The starting design was a 66-residue minibinder modelled against a DUF4157 domain-containing protein from unclassified Candidatus Rokubacteria.

Target, possibly one domain of the full protein: MMTTVDESELRSFLHEHTPKWITEQEASLRVIAFPLTSELHERLAPFFGDTLADARISSVPMSSPAWYSDLLGRGVDQRDLLDFSNLVAITFNTAVNLLPDAPEPTMGLLFHEFVHVLQYRLLGVQEFARRYVDGWLAGKGFLDRPDLRYVSIPLERQAYDLQARFAAAPDSAFSVEAALQQETATA

Starting binder: MKDKKYIRMKYYKNKKGEVVAVQLTLFDEDGNEVAWASADDVEKAKKIAKELIEEYGDIDEIEEIT

Here is the predicted structure of the unmutated complex.
Amino acid sequence: MMTTVDESELRSFLHEHTPKWITEQEASLRVIAFPLTSELHERLAPFFGDTLADARISSVPMSSPAWYSDLLGRGVDQRDLLDFSNLVAITFNTAVNLLPDAPEPTMGLLFHEFVHVLQYRLLGVQEFARRYVDGWLAGKGFLDRPDLRYVSIPLERQAYDLQARFAAAPDSAFSVEAALQQETATA
Amino acid sequence: MKDKKYIRMKYYKNKKGEVVAVQLTLFDEDGNEVAWASADDVEKAKKIAKELIEEYGDIDEIEEIT
């Protein structure tokens, strides 16, 4: 009868454990990650200023959180759990990881991930994770389309929107920080 | 009378007029956003739009903007 985790219980669990997992991944990846090259810093400075000074890039395989198995054992639908192991790129606070077998990242892909670095900086890990989890859970109508569910997360939409703006006019600088703060300030 | 679900496709074009991204929004009959997607070219965007039409039904219009 009541064998499944309800939505409120799942949300609370993800709010508690996701930021811890993010912090653990950031720490682990930074042991082996590299700072951005001076060329990449120079290319991105018109958009990011010095906000990426502490950012790092790694290229290792990724797994979803180990506690996913506990949630599945408690009856959570696996389609309600984002599968991080298939993401070509993922950002954990200051650390951007690129799957090693993926094609060479485009500047657009890197731009997208560095928007996440700045979102983390502006929000902090706890608030980023809370919004990310809530955004994912809100897309429950896309159980068979995780690709559509993923891009619908508001933090992902912001990054895709700014990536598209960059791709359309890569030589026309704009402040990513100001764009993100303007969206937050109008709430 | 038909309900007015529709898809909005927003095109991002470079200086040459080439489409470098397309963002899709599906609106229900009440004007609420019910789906969003992004594609890096027109072909992928049209595929996503077709898939949305098949999944949700009753979509009679695709609005295109820049």

The binder laid its β-sheet against a largely helical patch of the target. On strand 3, Trp36 packed against target Val151, Arg157 and Tyr160 and made a backbone hydrogen bond to Ser152, flanked by Ala35 on target Phe142 and Ser38 on Tyr160. Binder Tyr12, Val20 and Ala21 covered target Ala164, Arg165, Ala167 and Ala168, with Tyr12 also hydrogen bonding to Asp161. Binder Glu33 and Glu51 formed salt bridges with target Arg157 and Arg145, respectively.

Every structure and binding outcome here was computed, and none was measured. Each candidate was built from, and compared with, the best design so far, called the incumbent. Swaps always refer to binder residues.

## Positions 23 and 57

Swapping Gln23 to His and Gly57 to Pro increased predicted affinity. On strand 2, glutamine had only grazed target Tyr160, Asp161 and Ala164. Histidine packed against Tyr160 and Asp161 and hydrogen bonded to the aspartate, while binder Tyr12 lost its own bond to that residue. A compact ring that can donate a hydrogen bond plausibly suited this aromatic and acidic site. Loop position 57 made no lasting target contact, though proline may have helped by stiffening the chain. Both swaps were carried forward.

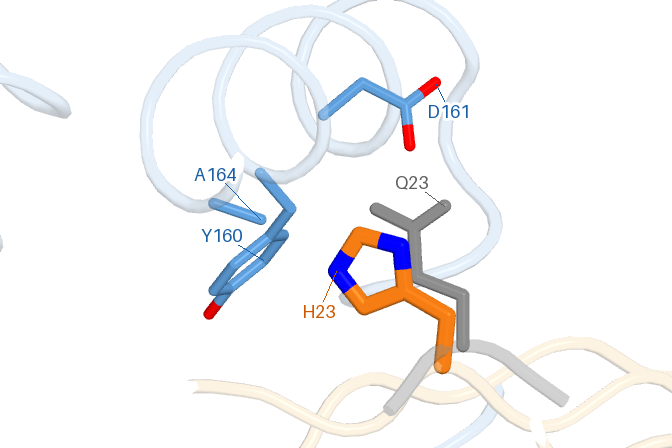
Gln23 to His near target Tyr160, Asp161 and Ala164, with the old side chain gray, the new one orange and target residues blue. Dashes in these pictures mark polar contacts in a single prediction; only those that persist from model to model count as bonds in the text.

## Positions 36 and 56

With Trp36 to Phe and Tyr56 to Phe, computed binding went down sharply. Phe36 kept tryptophan's partners, target Val151, Arg157 and Tyr160, and also met Ser152 through packing and a backbone hydrogen bond. In a binder loop, Phe56 settled against target Phe142, which tyrosine had only brushed. These contacts did not explain the loss, although the smaller ring at 36 may have filled its site less well.

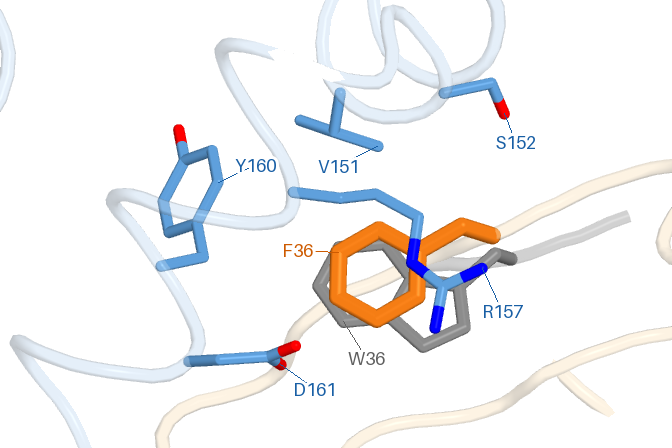
Trp36 to Phe among target Val151, Ser152, Arg157, Tyr160 and Asp161.

## Positions 15, 36 and 37

A candidate combining Lys15 to Gln, Trp36 to Gln and Ala37 to Leu scored far below the incumbent. It could not be placed reliably on the target. Loop residue Lys15 had only skimmed target Ala168, and Ala37 had been just within reach of Leu148 and Val151. Replacing the central aromatic ring with a flexible polar side chain was the likeliest cause, though it was not tested alone.

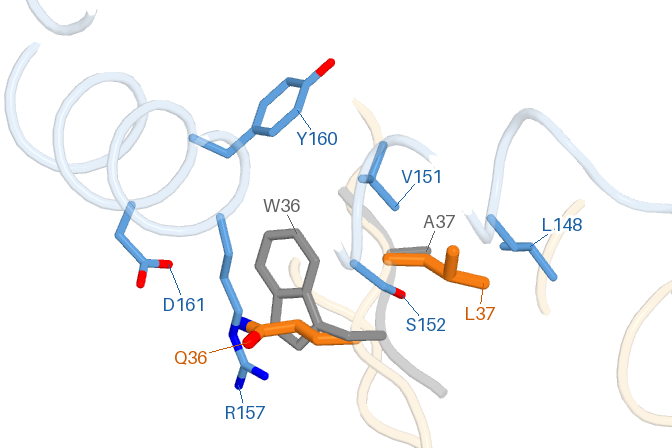
Trp36 to Gln and Ala37 to Leu, laid onto the earlier pose, with target Leu148, Val151, Ser152, Arg157, Tyr160 and Asp161.

## Positions 36, 38 and 56

The calculation favored Trp36 to Phe, Ser38 to Pro and Tyr56 to Phe together, and this candidate became the incumbent. As before, Phe36 occupied the central site and Phe56 met target Phe142. On strand 3, Ser38 had packed only on target Tyr160, whereas proline reached Val151 too. Binder Tyr12 also gained packing on target Arg165.

Only Pro38 distinguished this candidate from the earlier one with the same two phenylalanines, so it accounted for the reversal in that background. Its rigid, nonpolar ring may have supplied packing that the smaller aromatic at 36 needed.

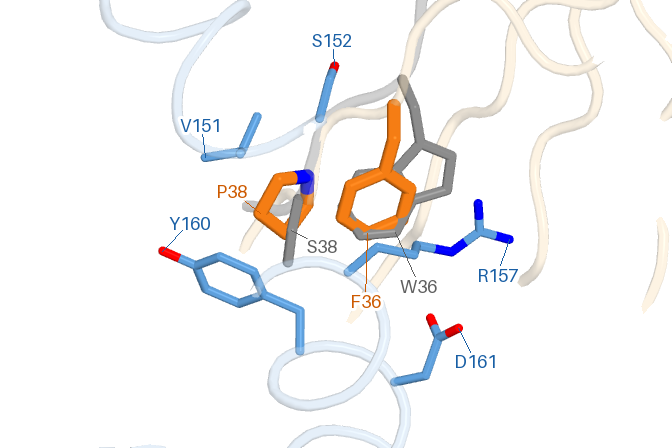
Trp36 to Phe and Ser38 to Pro beside target Val151, Ser152, Arg157, Tyr160 and Asp161.

## Positions 34, 42 and 61

Val34 to Gln, Val42 to Ala and Glu61 to Gly left predicted affinity essentially unchanged. Position 34, on strand 3, merely grazed target Phe142 with either side chain. Position 42 in the binder's helix and position 61 on strand 4 made no persistent target contact, so there was little to gain or lose. The incumbent stayed.

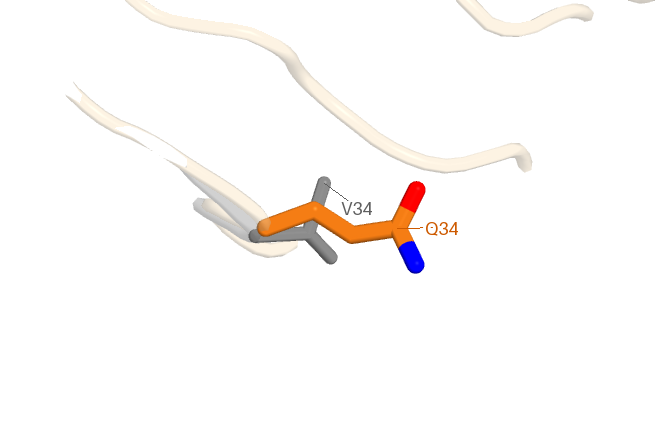
Val34 to Gln, with no target residue close enough to draw.

## Positions 13 and 38

After Lys13 to Met and Pro38 to Ala, computed binding fell steeply. On strand 1, methionine stayed at the fringe of target Ala168, as lysine had. Ala38 still packed on target Tyr160 but no longer reached Val151. This resembled the earlier pairing of Phe36 with Ser38, again suggesting that the phenylalanine depended on its proline neighbor.

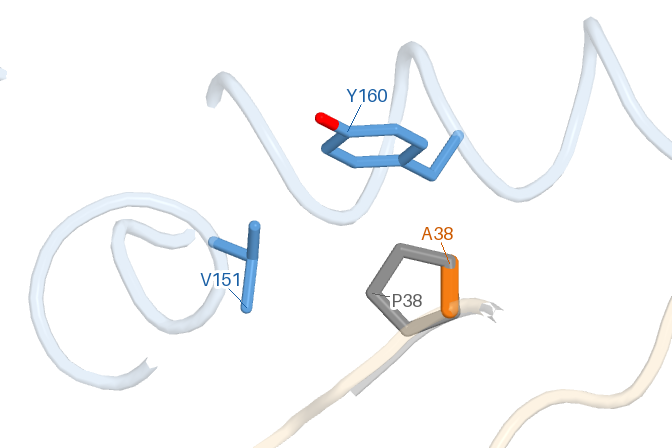
Pro38 to Ala next to target Val151 and Tyr160.

## Positions 12, 35 and 56

Tyr12 to Met, Ala35 to Leu and Phe56 to Tyr were strongly disfavored by the calculation. On strand 1, Met12 kept target Ala164 but lost Arg165. Leu35 added target Leu148 to its contact with Phe142, and Tyr56 still packed on Phe142. Elsewhere, binder Asn14 gained target Ala168, while Phe36 lost Val151. The larger residue at 35 may have nudged the central ring out of place, but no single swap could be blamed.

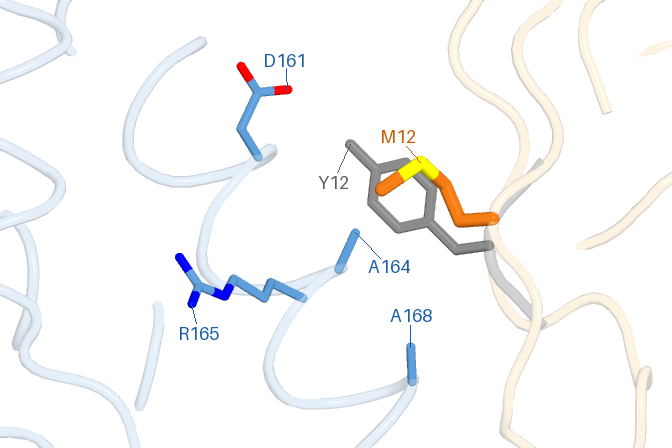
Tyr12 to Met near target Asp161, Ala164, Arg165 and Ala168.

## Positions 42 and 66

The candidate with Val42 to Ala and Thr66 to Ser scored about level with the incumbent and was not kept. Neither the helix position nor the final residue engaged the target consistently, before or after. Trimming these side chains apparently mattered little.

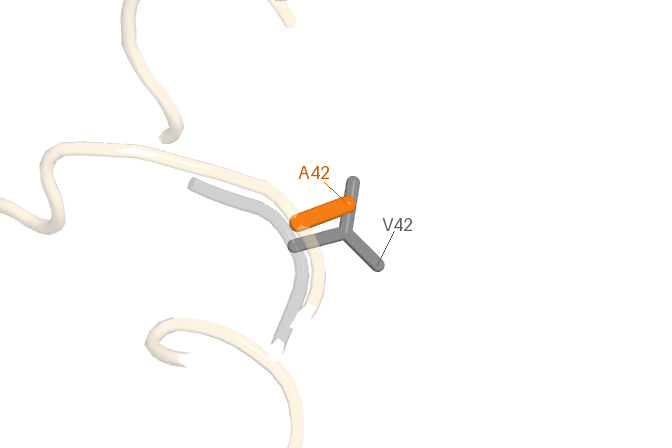
Val42 to Ala, with no target residue within drawing range.

## Positions 34, 43 and 60

Computed binding held steady with Val34 to Gln, Glu43 to Lys and Asp60 to Asn. Gln34 again only brushed target Phe142. The charge reversal in the helix at 43 and the charge removal in a loop at 60 involved no lasting target contacts, which probably explained their tolerance. The incumbent remained.

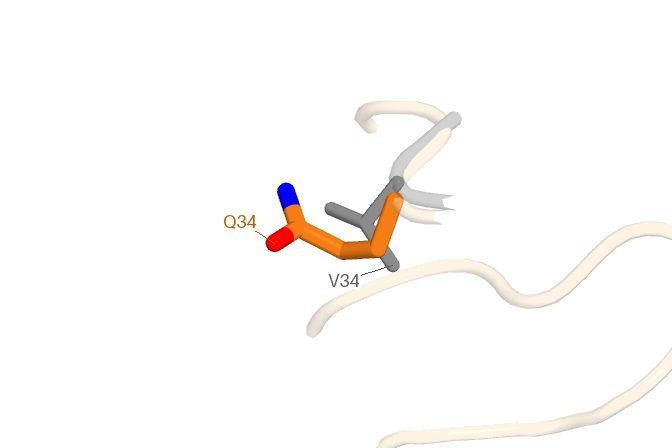
Val34 to Gln, shown without target residues because none lies close enough.

## Positions 23 and 55

Swapping His23 to Tyr and Glu55 to Leu greatly decreased predicted affinity. Tyr23 packed on target Tyr160, Asp161 and Ala164, but its hydrogen bond went to the Tyr160 backbone instead of Asp161. In the binder's helix, Leu55 reached target Phe142, where glutamate had made no regular contact. The extra packing may not have repaid the lost bond to the aspartate, or the removal of an acid near target Arg145.

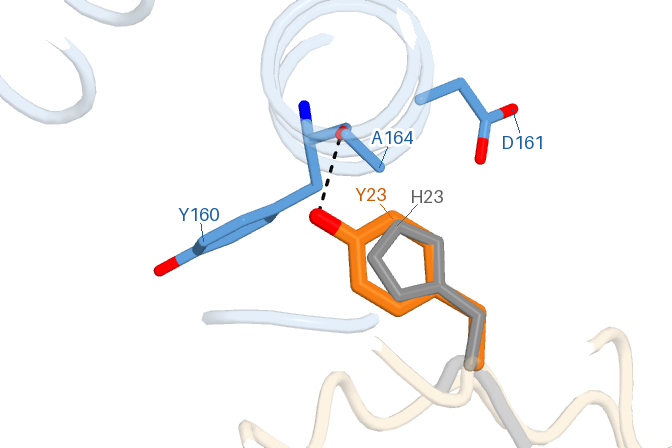
His23 to Tyr beside target Tyr160, Asp161 and Ala164.

## Positions 4, 34 and 58

With Lys4 to Leu, Val34 to Gln and Asp58 to Gly, computed binding went up, giving a new incumbent. In the N-terminal loop, lysine had made no stable target contact, but leucine packed on target Phe142, and binder Met1 joined it. Binder Glu55 packed against target Arg145 and took over the salt bridge from Glu51, while Tyr12 lost target Arg165.

Gln34 remained marginal, as in the earlier neutral candidates, and loop position 58 stayed out of contact. Nonpolar cover for Phe142 was therefore the most plausible benefit, though Leu4 was never separated from Gly58.

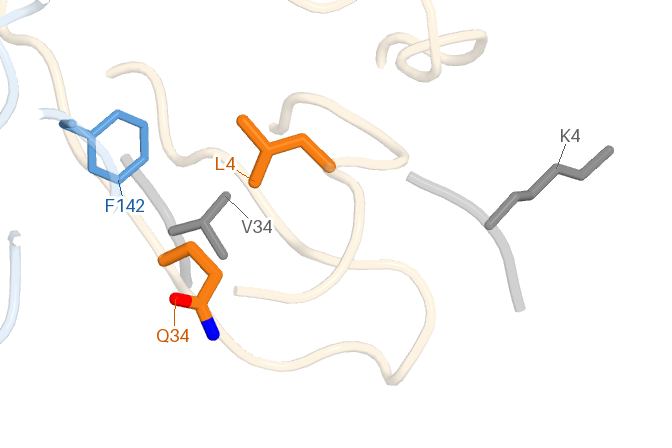
Lys4 to Leu and Val34 to Gln with target Phe142, the old binder laid onto the new pose.

## Positions 38 and 56

Pro38 to Ala with Phe56 to Leu scored far below the incumbent. Alanine once more gave up target Val151, and Leu56 only skimmed target Phe142, where the aromatic ring had packed. Binder Thr25 also lost a hydrogen bond to target Arg157. Two nonpolar contacts thinned at once, and either could have contributed.

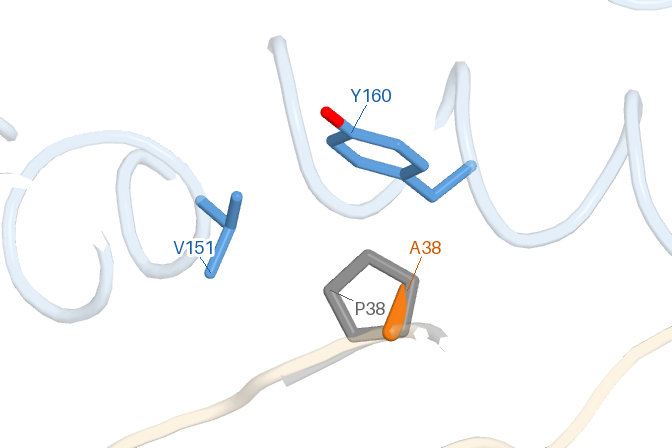
Pro38 to Ala alongside target Val151 and Tyr160.

## Positions 34 and 37

Predicted affinity decreased with Gln34 to Leu and Ala37 to Phe. Both strand 3 positions went from glancing contact to packing, Leu34 on target Phe142 and Phe37 on target Leu148. Binder Tyr12 regained target Arg165, and Ala35 reached target Leu143. However, binder Glu55 lost both its packing and its salt bridge with Arg145. The added bulk may have shifted the binder at that pair's expense.

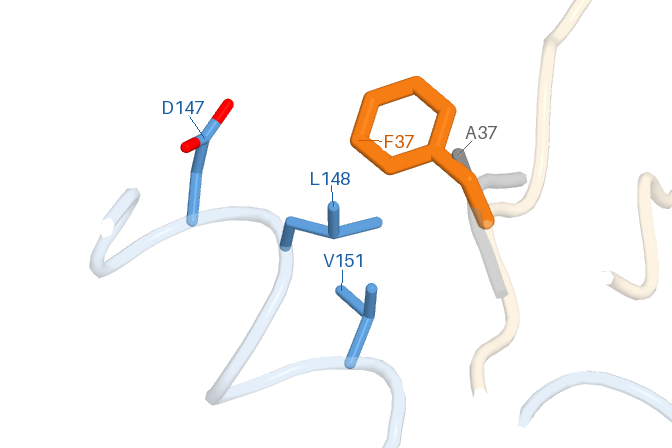
Ala37 to Phe near target Asp147, Leu148 and Val151.

## Positions 1, 12 and 36

The calculation heavily disfavored Met1 to Gly, Tyr12 to Asn and Phe36 to Asp. No dependable binding arrangement emerged. Met1 had covered target Gly141 and Phe142, Tyr12 had covered Ala164, and Phe36 had filled the central site. Aspartate might seem a good partner for target Arg157, but burying a charge beside Val151 and Tyr160 was probably costly. The simultaneous losses could not be separated.

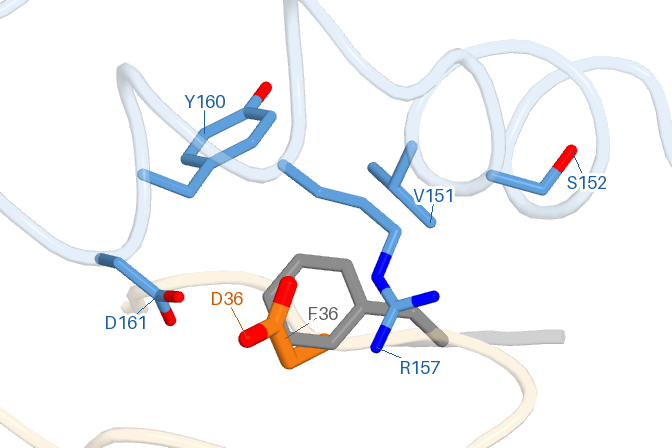
Phe36 to Asp amid target Val151, Ser152, Arg157, Tyr160 and Asp161.

## Positions 35, 36 and 56

Ala35 to Leu, Phe36 to Ile and Phe56 to Val sent computed binding far down. Leu35 packed on target Phe142 as alanine had, but Val56 lost hold of it. Ile36 kept the backbone hydrogen bond to target Ser152 yet packed only on Arg157, abandoning Val151 and Tyr160. Binder Glu51 regained its salt bridge to target Arg145, while Glu55 stopped packing there. The shorter, branched side chains apparently lacked the reach of the rings.

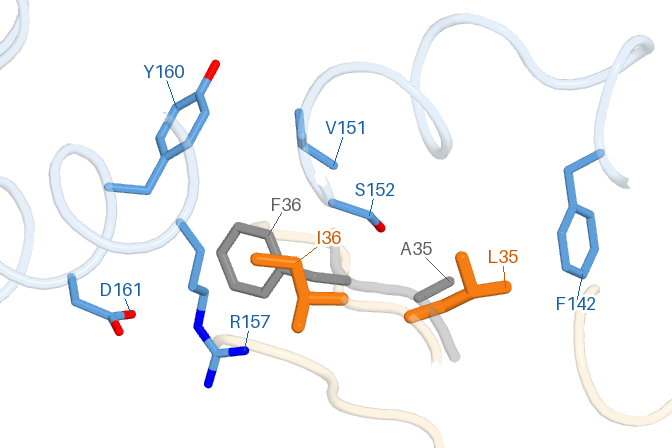
Phe36 to Ile and Ala35 to Leu with target Phe142, Val151, Ser152, Arg157, Tyr160 and Asp161.

## The resulting design

The best design carried Leu4, His23, Gln34, Phe36, Pro38, Phe56, Pro57 and Gly58. Its predicted affinity was far above that of the start, and its interface was modelled with confidence.

Final binder: MKDLKYIRMKYYKNKKGEVVAVHLTLFDEDGNEQAFAPADDVEKAKKIAKELIEEFPGIDEIEEIT

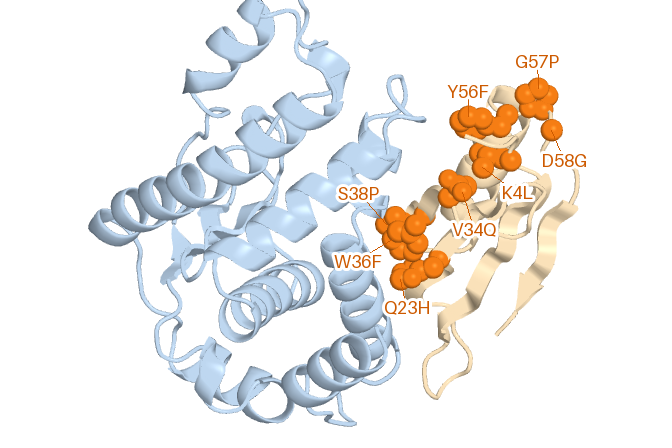
The final complex, with the target pale blue, the binder pale orange and side chains changed from the start as orange spheres.

## What the target wants

At the center, the predictions favored an aromatic ring at binder position 36, against target Val151, Arg157 and Tyr160, with a backbone hydrogen bond to Ser152. Phenylalanine there was favored only alongside Pro38. Histidine at 23 was the preferred partner for target Asp161.

Around target Phe142, the predictions favored nonpolar cover from binder Met1, Leu4, Ala35 and Phe56. Binder Leu52 on target Leu148, Tyr12 on Ala164, and Val20 on Ala167 and Ala168 completed the packing. The target's arginines took polar partners, with Glu33 and Thr25 at Arg157 and Glu55 at Arg145.

The calculation disfavored candidates with polar or aliphatic residues at 36, alanine at 38, tyrosine at 23, aliphatic residues at 56, or extra bulk at 35 and 37, although each was tried alongside other swaps. Peripheral positions 42, 43, 60, 61 and 66 tolerated the changes tried. Added contacts alone did not raise predicted affinity, and they appeared to help most when the central packing and key polar pairings survived.